Designing a nanobody against a PIN domain protein

The surface this nanobody covers is a patchwork of helices, strand edges and loops, where hydrophobic side chains lie among charged ones. It belongs to a PIN domain-containing protein from Candidatus Naiadarchaeales. Every structure and binding outcome here is computed, not measured.

Target sequence: MKVHKVLADTNTLIYAAQKKRDLFDDLQKYLGAFELIVLSAVKEELEKQAERAKKLKRTRSPAKIALELLRGHAKTVQYSIKGKSTDDLILDYAKKNDCLVLTNDRSLKRRLAAAGVKVVPAELFTRKFG

Starting nanobody: EVQLVESGGGTVQPGGSLRLSCEVSGTDYNVYSMGWDRQAPGKQRELVATITLFGRTTYADSVKGRFAISRDKDKNTVYLEMNNLKPEDTAVYYCDVGIVNRETRVHHRSWGQGTQVTVSS

A model of the two together, with the target as the first chain:
């Protein structure tokens, strides 16, 4: 059984939390067995947004929800390269580790396609019962 | 290793009711999705109902309005209330769970051994 590696960007995790998408069920239906990978840069971006929401006394932070969803379900990978943006790190890691990337960011999608990295489009998460 | 213990199956007359349950236990796994599949003799397995991490429920069209899925988070148990049962509901019903291994972070599905539901006049 092939276990697919899936790398998620920050904004997609926030979006999934905001819409309360059943991310794990959607990925499993599309891929079968998988592991969800979150680079340390992405986790740090989520943590910063959750802390900002806490300072504003907001109780419904999508970033906090995303962090709670990832706990126990995602593998955090420490990955940084001096001078590289989060998107640069996602592209670089995905190429080296044969990952699918979960993103709706048009610019990142274009870069991934140019590099031969497959993208998991969010619209493919529609579940259908027979 | 995850263990699934199904119960509640049996024989009932058309229009009757049954309640299935499935208790999920094991170490080194988190359960994020629970559901029920069924397979009638000579037919392919079909998804009957699911309940997800956010509590969203989904039903096959053939059972919508008659079946209700629920879960008990404290017991890690899923239930299927089956009302107004019809002969076409006769099948082996399988507990169906989405799990993630805490060590490897690998997500996959696991199924129980099944419980027979028979609806006969």

Residues are numbered sequentially along each chain, not by an antibody scheme. Each design makes one or more swaps in the template, the best nanobody so far, and is compared with it.

The binder's Arg105, in CDR3, lies against target Gly72, Ala74 and Lys75 and hydrogen bonds to the backbone of the first two. Would R105Y be a predicted gain or loss for binding?

Result: Neither one, and the template stays. Tyrosine gives up the hydrogen bonds but covers the same residues plus His73, so packing may make up for them.

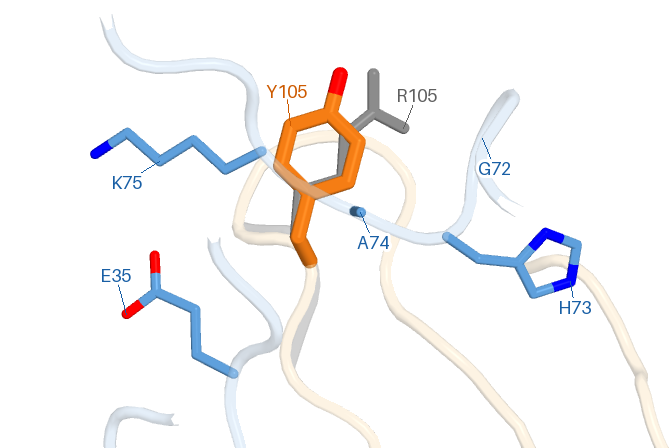
R105Y beside target Gly72, His73, Ala74 and Lys75, with the old side chain gray, the new one orange and the target's residues blue. Dashes in these pictures mark polar contacts in a single prediction; the description keeps to bonds found in a majority of the models.

In CDR2, the binder's Phe54 rests on target Lys20, Arg21, Ile65 and Leu69. Can you tell me whether F54A improves or worsens modelled binding?

Result: Worsens it, so the swap is dropped. Alanine makes no lasting contact. Its methyl group is probably too small to cover the two hydrophobic residues and the carbon stems of the lysine and arginine.

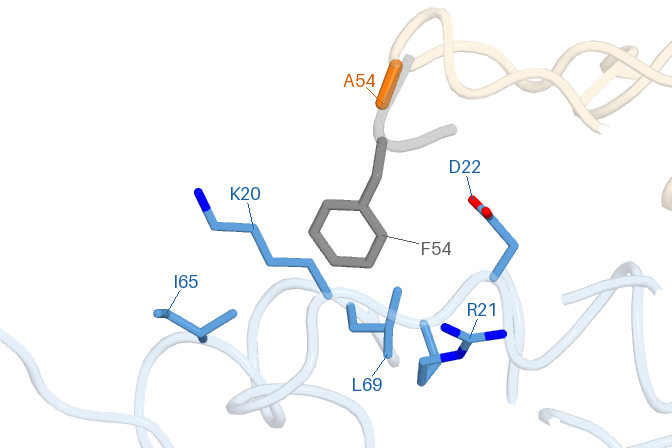
F54A with target Lys20, Arg21, Ile65 and Leu69.

The binder's Thr104, in CDR3, only grazes target Glu35. After T104S, is the binder expected to bind more or less avidly?

Result: Apparently neither, and threonine stays. Serine is just as peripheral, suggesting that the missing methyl group does little. The binder's Phe54 slips off target Ile65 at no evident cost.

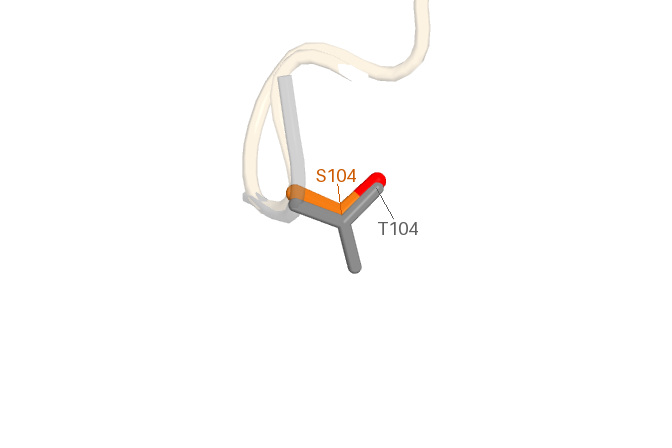
T104S, with no target residue near enough to be drawn.

Besides Phe54 on its patch, the binder uses CDR2's Arg56 to form a salt bridge with target Asp22 and a hydrogen bond to the Lys20 backbone. In CDR3, Val106 touches target Val3, while His107 nestles against target Phe24, Phe34 and His73 and bonds to the backbone of the last two. Would F54L, R56K, V106Y and H107Y together be a computed gain or loss?

Result: A large loss, and the template stands. The nanobody can no longer be placed reliably on the target. Disturbing two binding loops at once may be too much, but no single swap can be blamed.

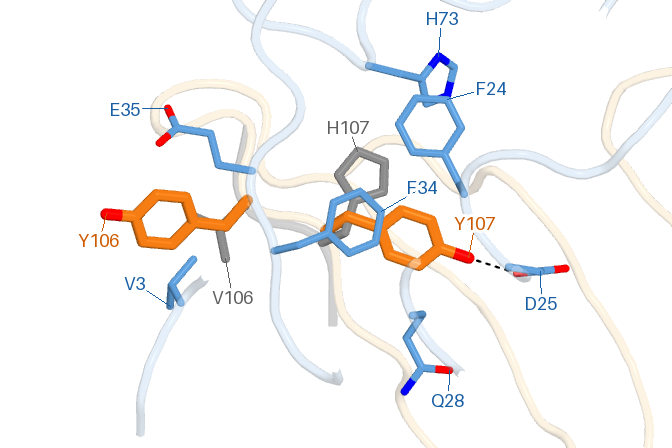
H107Y and V106Y near target Val3, Phe24, Phe34 and His73.

The binder's Arg109, in CDR3, forms a salt bridge with target Asp25 and both touches and hydrogen bonds to Gln28. Does R109Y improve or worsen predicted binding?

Result: Worsens it, so arginine stays. Tyrosine still leans on Gln28 but makes neither polar link, which probably accounts for the drop. The binder also loses His107's bond to target His73 and Phe54's contact with Ile65.

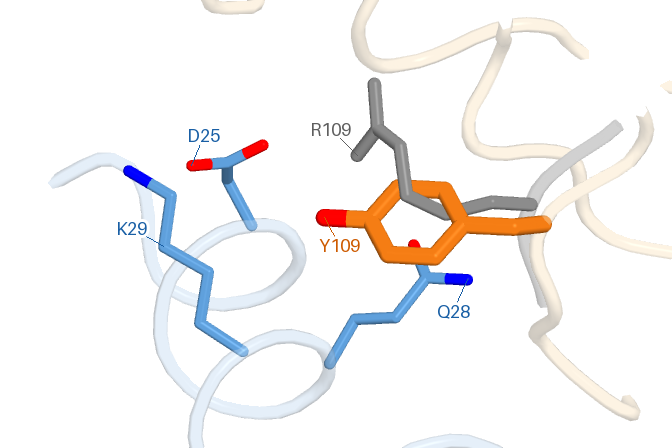
R109Y with target Asp25 and Gln28.

Histidine offers a smaller polar ring in place of that same arginine, the partner of target Asp25 and Gln28. After R109H, does the modelled binder hold on more or less avidly?

Result: Less avidly, it seems, and the swap is set aside. Histidine keeps both interactions with Gln28, though the binder's Phe54 again leaves Ile65. Both replacements abandon Asp25, suggesting that this carboxylate needs a new partner if it loses the arginine.

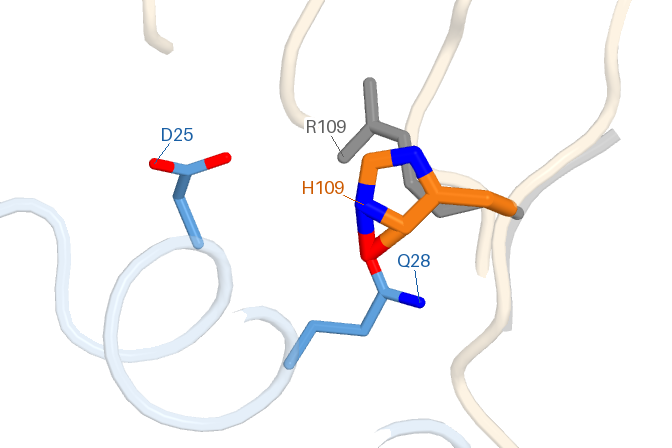
R109H with target Asp25 and Gln28.

The binder's Val100, in CDR3, sits against target His73. Would V100F be a gain or a loss for predicted binding?

Result: A loss, so valine remains. Phenylalanine reaches target Gly72 as well as His73, but the binder's Arg105 stops packing against Gly72 and Ala74. The larger ring seems to crowd its neighbour.

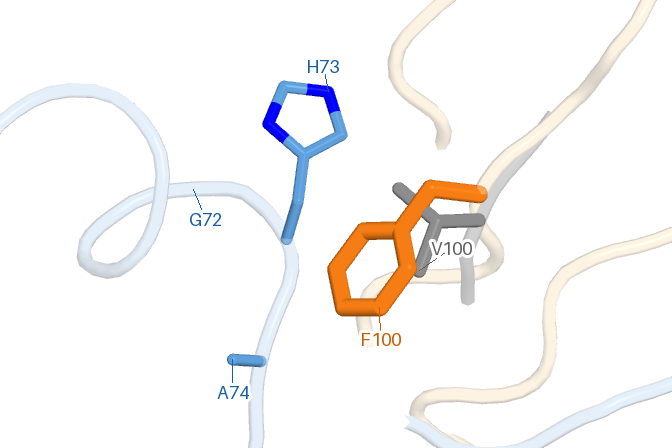
V100F with target Gly72, His73 and Ala74.

In the binder's CDR1, Asn30 skims target Gly72 and Ser33 hydrogen bonds to Asp25. In CDR2, Leu53 touches target Phe24, and Phe54 covers the patch around Leu69. Do N30P, S33D, L53F and F54M together improve or worsen computed binding?

Result: They worsen it greatly and are discarded. No dependable bound arrangement emerges. An aspartate facing target Asp25 could be repelled, though this design cannot separate that from the other swaps.

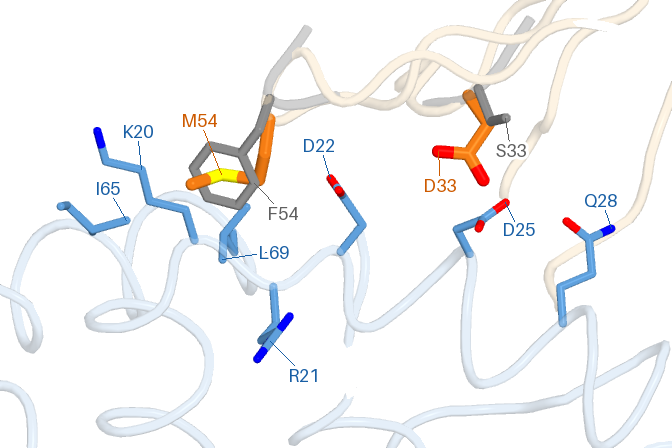
F54M and S33D near target Lys20, Arg21, Asp25, Ile65 and Leu69.

The binder's Tyr59, in CDR2, just brushes target Phe129. After Y59L, is binding expected to be more or less avid?

Result: Apparently neither; it looks unchanged, as is the template. Leucine has no persistent contact, so the tyrosine's glancing touch probably adds little.

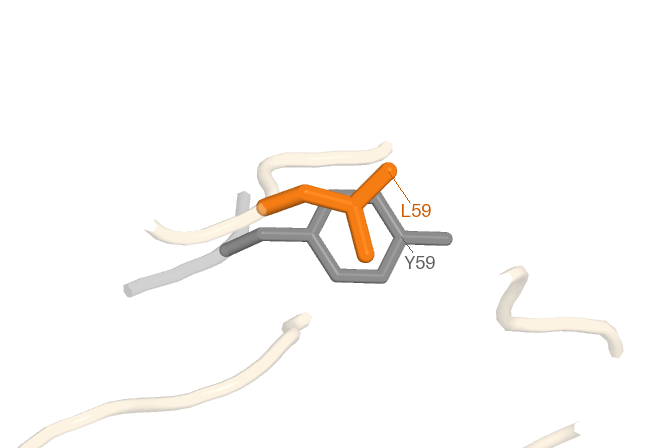
Y59L, with no target residue close enough to show.

The binder's Gly98, in CDR3, has no side chain and no steady hold on the target. Would G98N be a predicted gain or loss?

Result: A gain, and this design becomes the template. Asparagine hydrogen bonds to target Asp25 and lies against Gln28. The binder loses Arg109's salt bridge to Asp25 and Phe54's contact with Ile65. The amide likely fills unused space and takes over as a partner for the carboxylate.

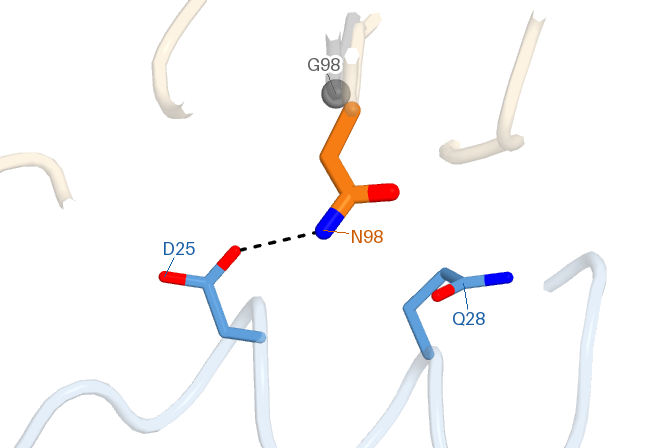
G98N with target Asp25 and Gln28.

The binder's Thr52, in CDR2, touches target Asp22 and hydrogen bonds to it. Can you tell me whether T52N improves or worsens modelled binding?

Result: Neither; it looks neutral and is not adopted. Asparagine makes the same contacts, so either small hydrogen-bond donor seems to serve. Elsewhere, the binder's Arg105 picks up target His73, while Phe54 leaves Arg21 and Arg56 loses its bond to Lys20.

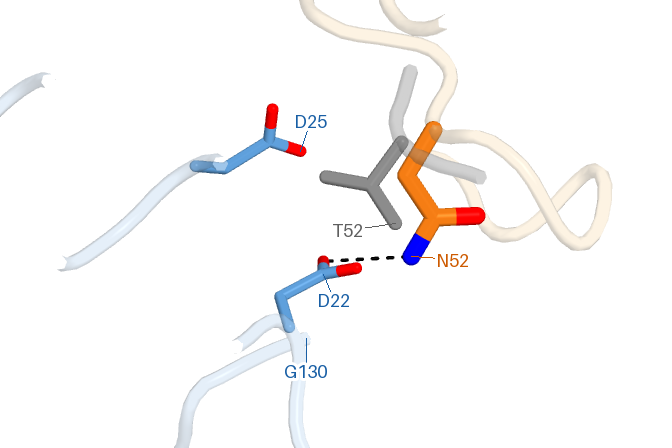
T52N with target Asp22 and Asp25.

The binder's Arg56 still pairs with target Asp22 and bonds to the Lys20 backbone. After R56D, is the binder predicted to bind more or less avidly?

Result: Far less avidly, it seems, so the template is kept. Aspartate hardly reaches Lys20, and the binder's Thr52 loses its hydrogen bond to Asp22. In this template, the charge reversal probably costs so much because both polar links to Asp22 go together.

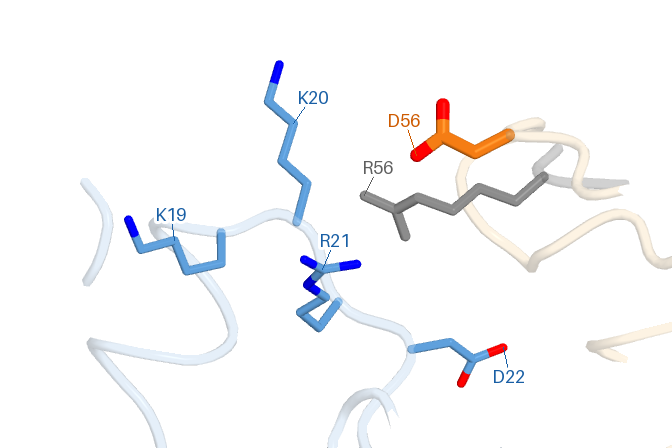
R56D with target Lys20, Arg21 and Asp22.

The binder's Tyr32, in CDR1, now lies against target Phe24, Asp25 and His73. Ser33 and Asn98 both bond to target Asp25, with Asn98 also touching Gln28, and Arg105 covers target Gly72, Ala74 and Lys75. Would Y32N, S33I, N98T and R105Y together be a computed gain or loss?

Result: A large loss, and none is kept. The model settles on no trustworthy complex. R105Y alone is neutral in the starting nanobody, so suspicion falls on the swaps around Asp25, without singling one out.

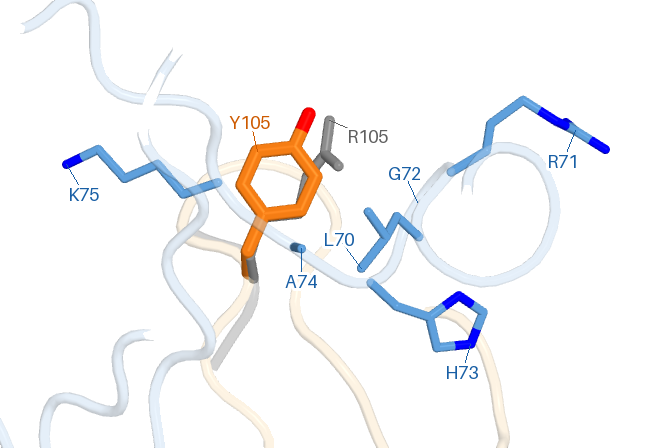
R105Y beside target Gly72, His73, Ala74 and Lys75.

The binder's Thr52 and Arg56 hold target Asp22, with Arg56 also bonding to Lys20. Phe54 rests on target Lys20, Arg21 and Leu69, and CDR3's His108 touches target Ala33. Do T52N, F54W, R56D and H108L together improve or worsen predicted binding?

Result: They improve it, and all four enter the template. Trp54 hydrogen bonds to the backbone of target Lys20 and Arg21 and packs against Lys20, Ile65 and Leu69. Leu108 covers target Met1 as well as Ala33, and Arg105 gains His73. Asn52 keeps the bond to Asp22, while Asp56 makes no stable contact.

R56D is very costly alone, so context evidently matters. The preserved Asp22 bond and the added contacts of tryptophan and leucine may offset it, but the credit belongs to the set.

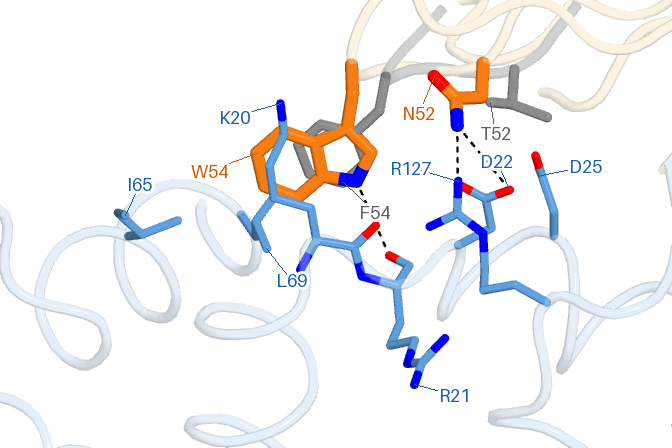
F54W and T52N with target Lys20, Arg21, Asp22, Ile65 and Leu69.

The binder's His107 fits against target Phe24, Phe34 and His73, pairs backbone to backbone with Phe34 and bonds to the His73 backbone. After H107K, is the binder expected to bind more or less avidly?

Result: Much less avidly, it seems, and histidine stays. No credible docked position remains. A flexible, charged lysine probably cannot replace a compact ring among these aromatic residues.

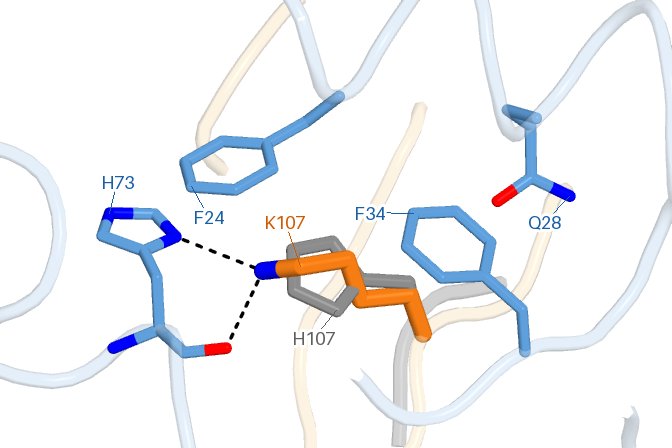
H107K with target Phe24, Gln28, Phe34 and His73.

The best design overall carries G98N together with T52N, F54W, R56D and H108L. It is predicted to bind far better than the starting nanobody, with a confidently modelled interface.

Final nanobody: EVQLVESGGGTVQPGGSLRLSCEVSGTDYNVYSMGWDRQAPGKQRELVATINLWGDTTYADSVKGRFAISRDKDKNTVYLEMNNLKPEDTAVYYCDVNIVNRETRVHLRSWGQGTQVTVSS

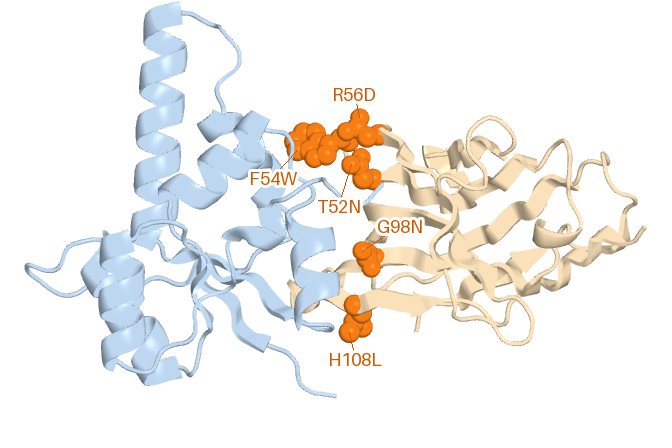
The whole final complex, with the target pale blue, the binder pale orange and side chains that differ from the start as orange spheres.

What does this target want from a binder? The predictions favor a large aromatic side chain at binder position 54, over target Lys20, Ile65 and Leu69, and histidine at 107, against target Phe24, Phe34 and His73. They favor hydrogen-bond donors facing the target's aspartates: threonine or asparagine at 52 for Asp22, and Ser33 and Asn98 for Asp25. Around these, the best model has binder Tyr32 and Leu53 on target Phe24, a compact Val100 on His73, Leu108 on Met1 and Ala33, and Arg109 on Gln28. Binder positions 59, 104 and 105 tolerate the single swaps tried.

The predictions argue against alanine at 54, lysine at 107, a bulky ring at 100, and tyrosine or histidine at 109, at least while 98 is glycine. They also disfavor aspartate at 56 on its own, which is tolerated here only alongside its companion swaps.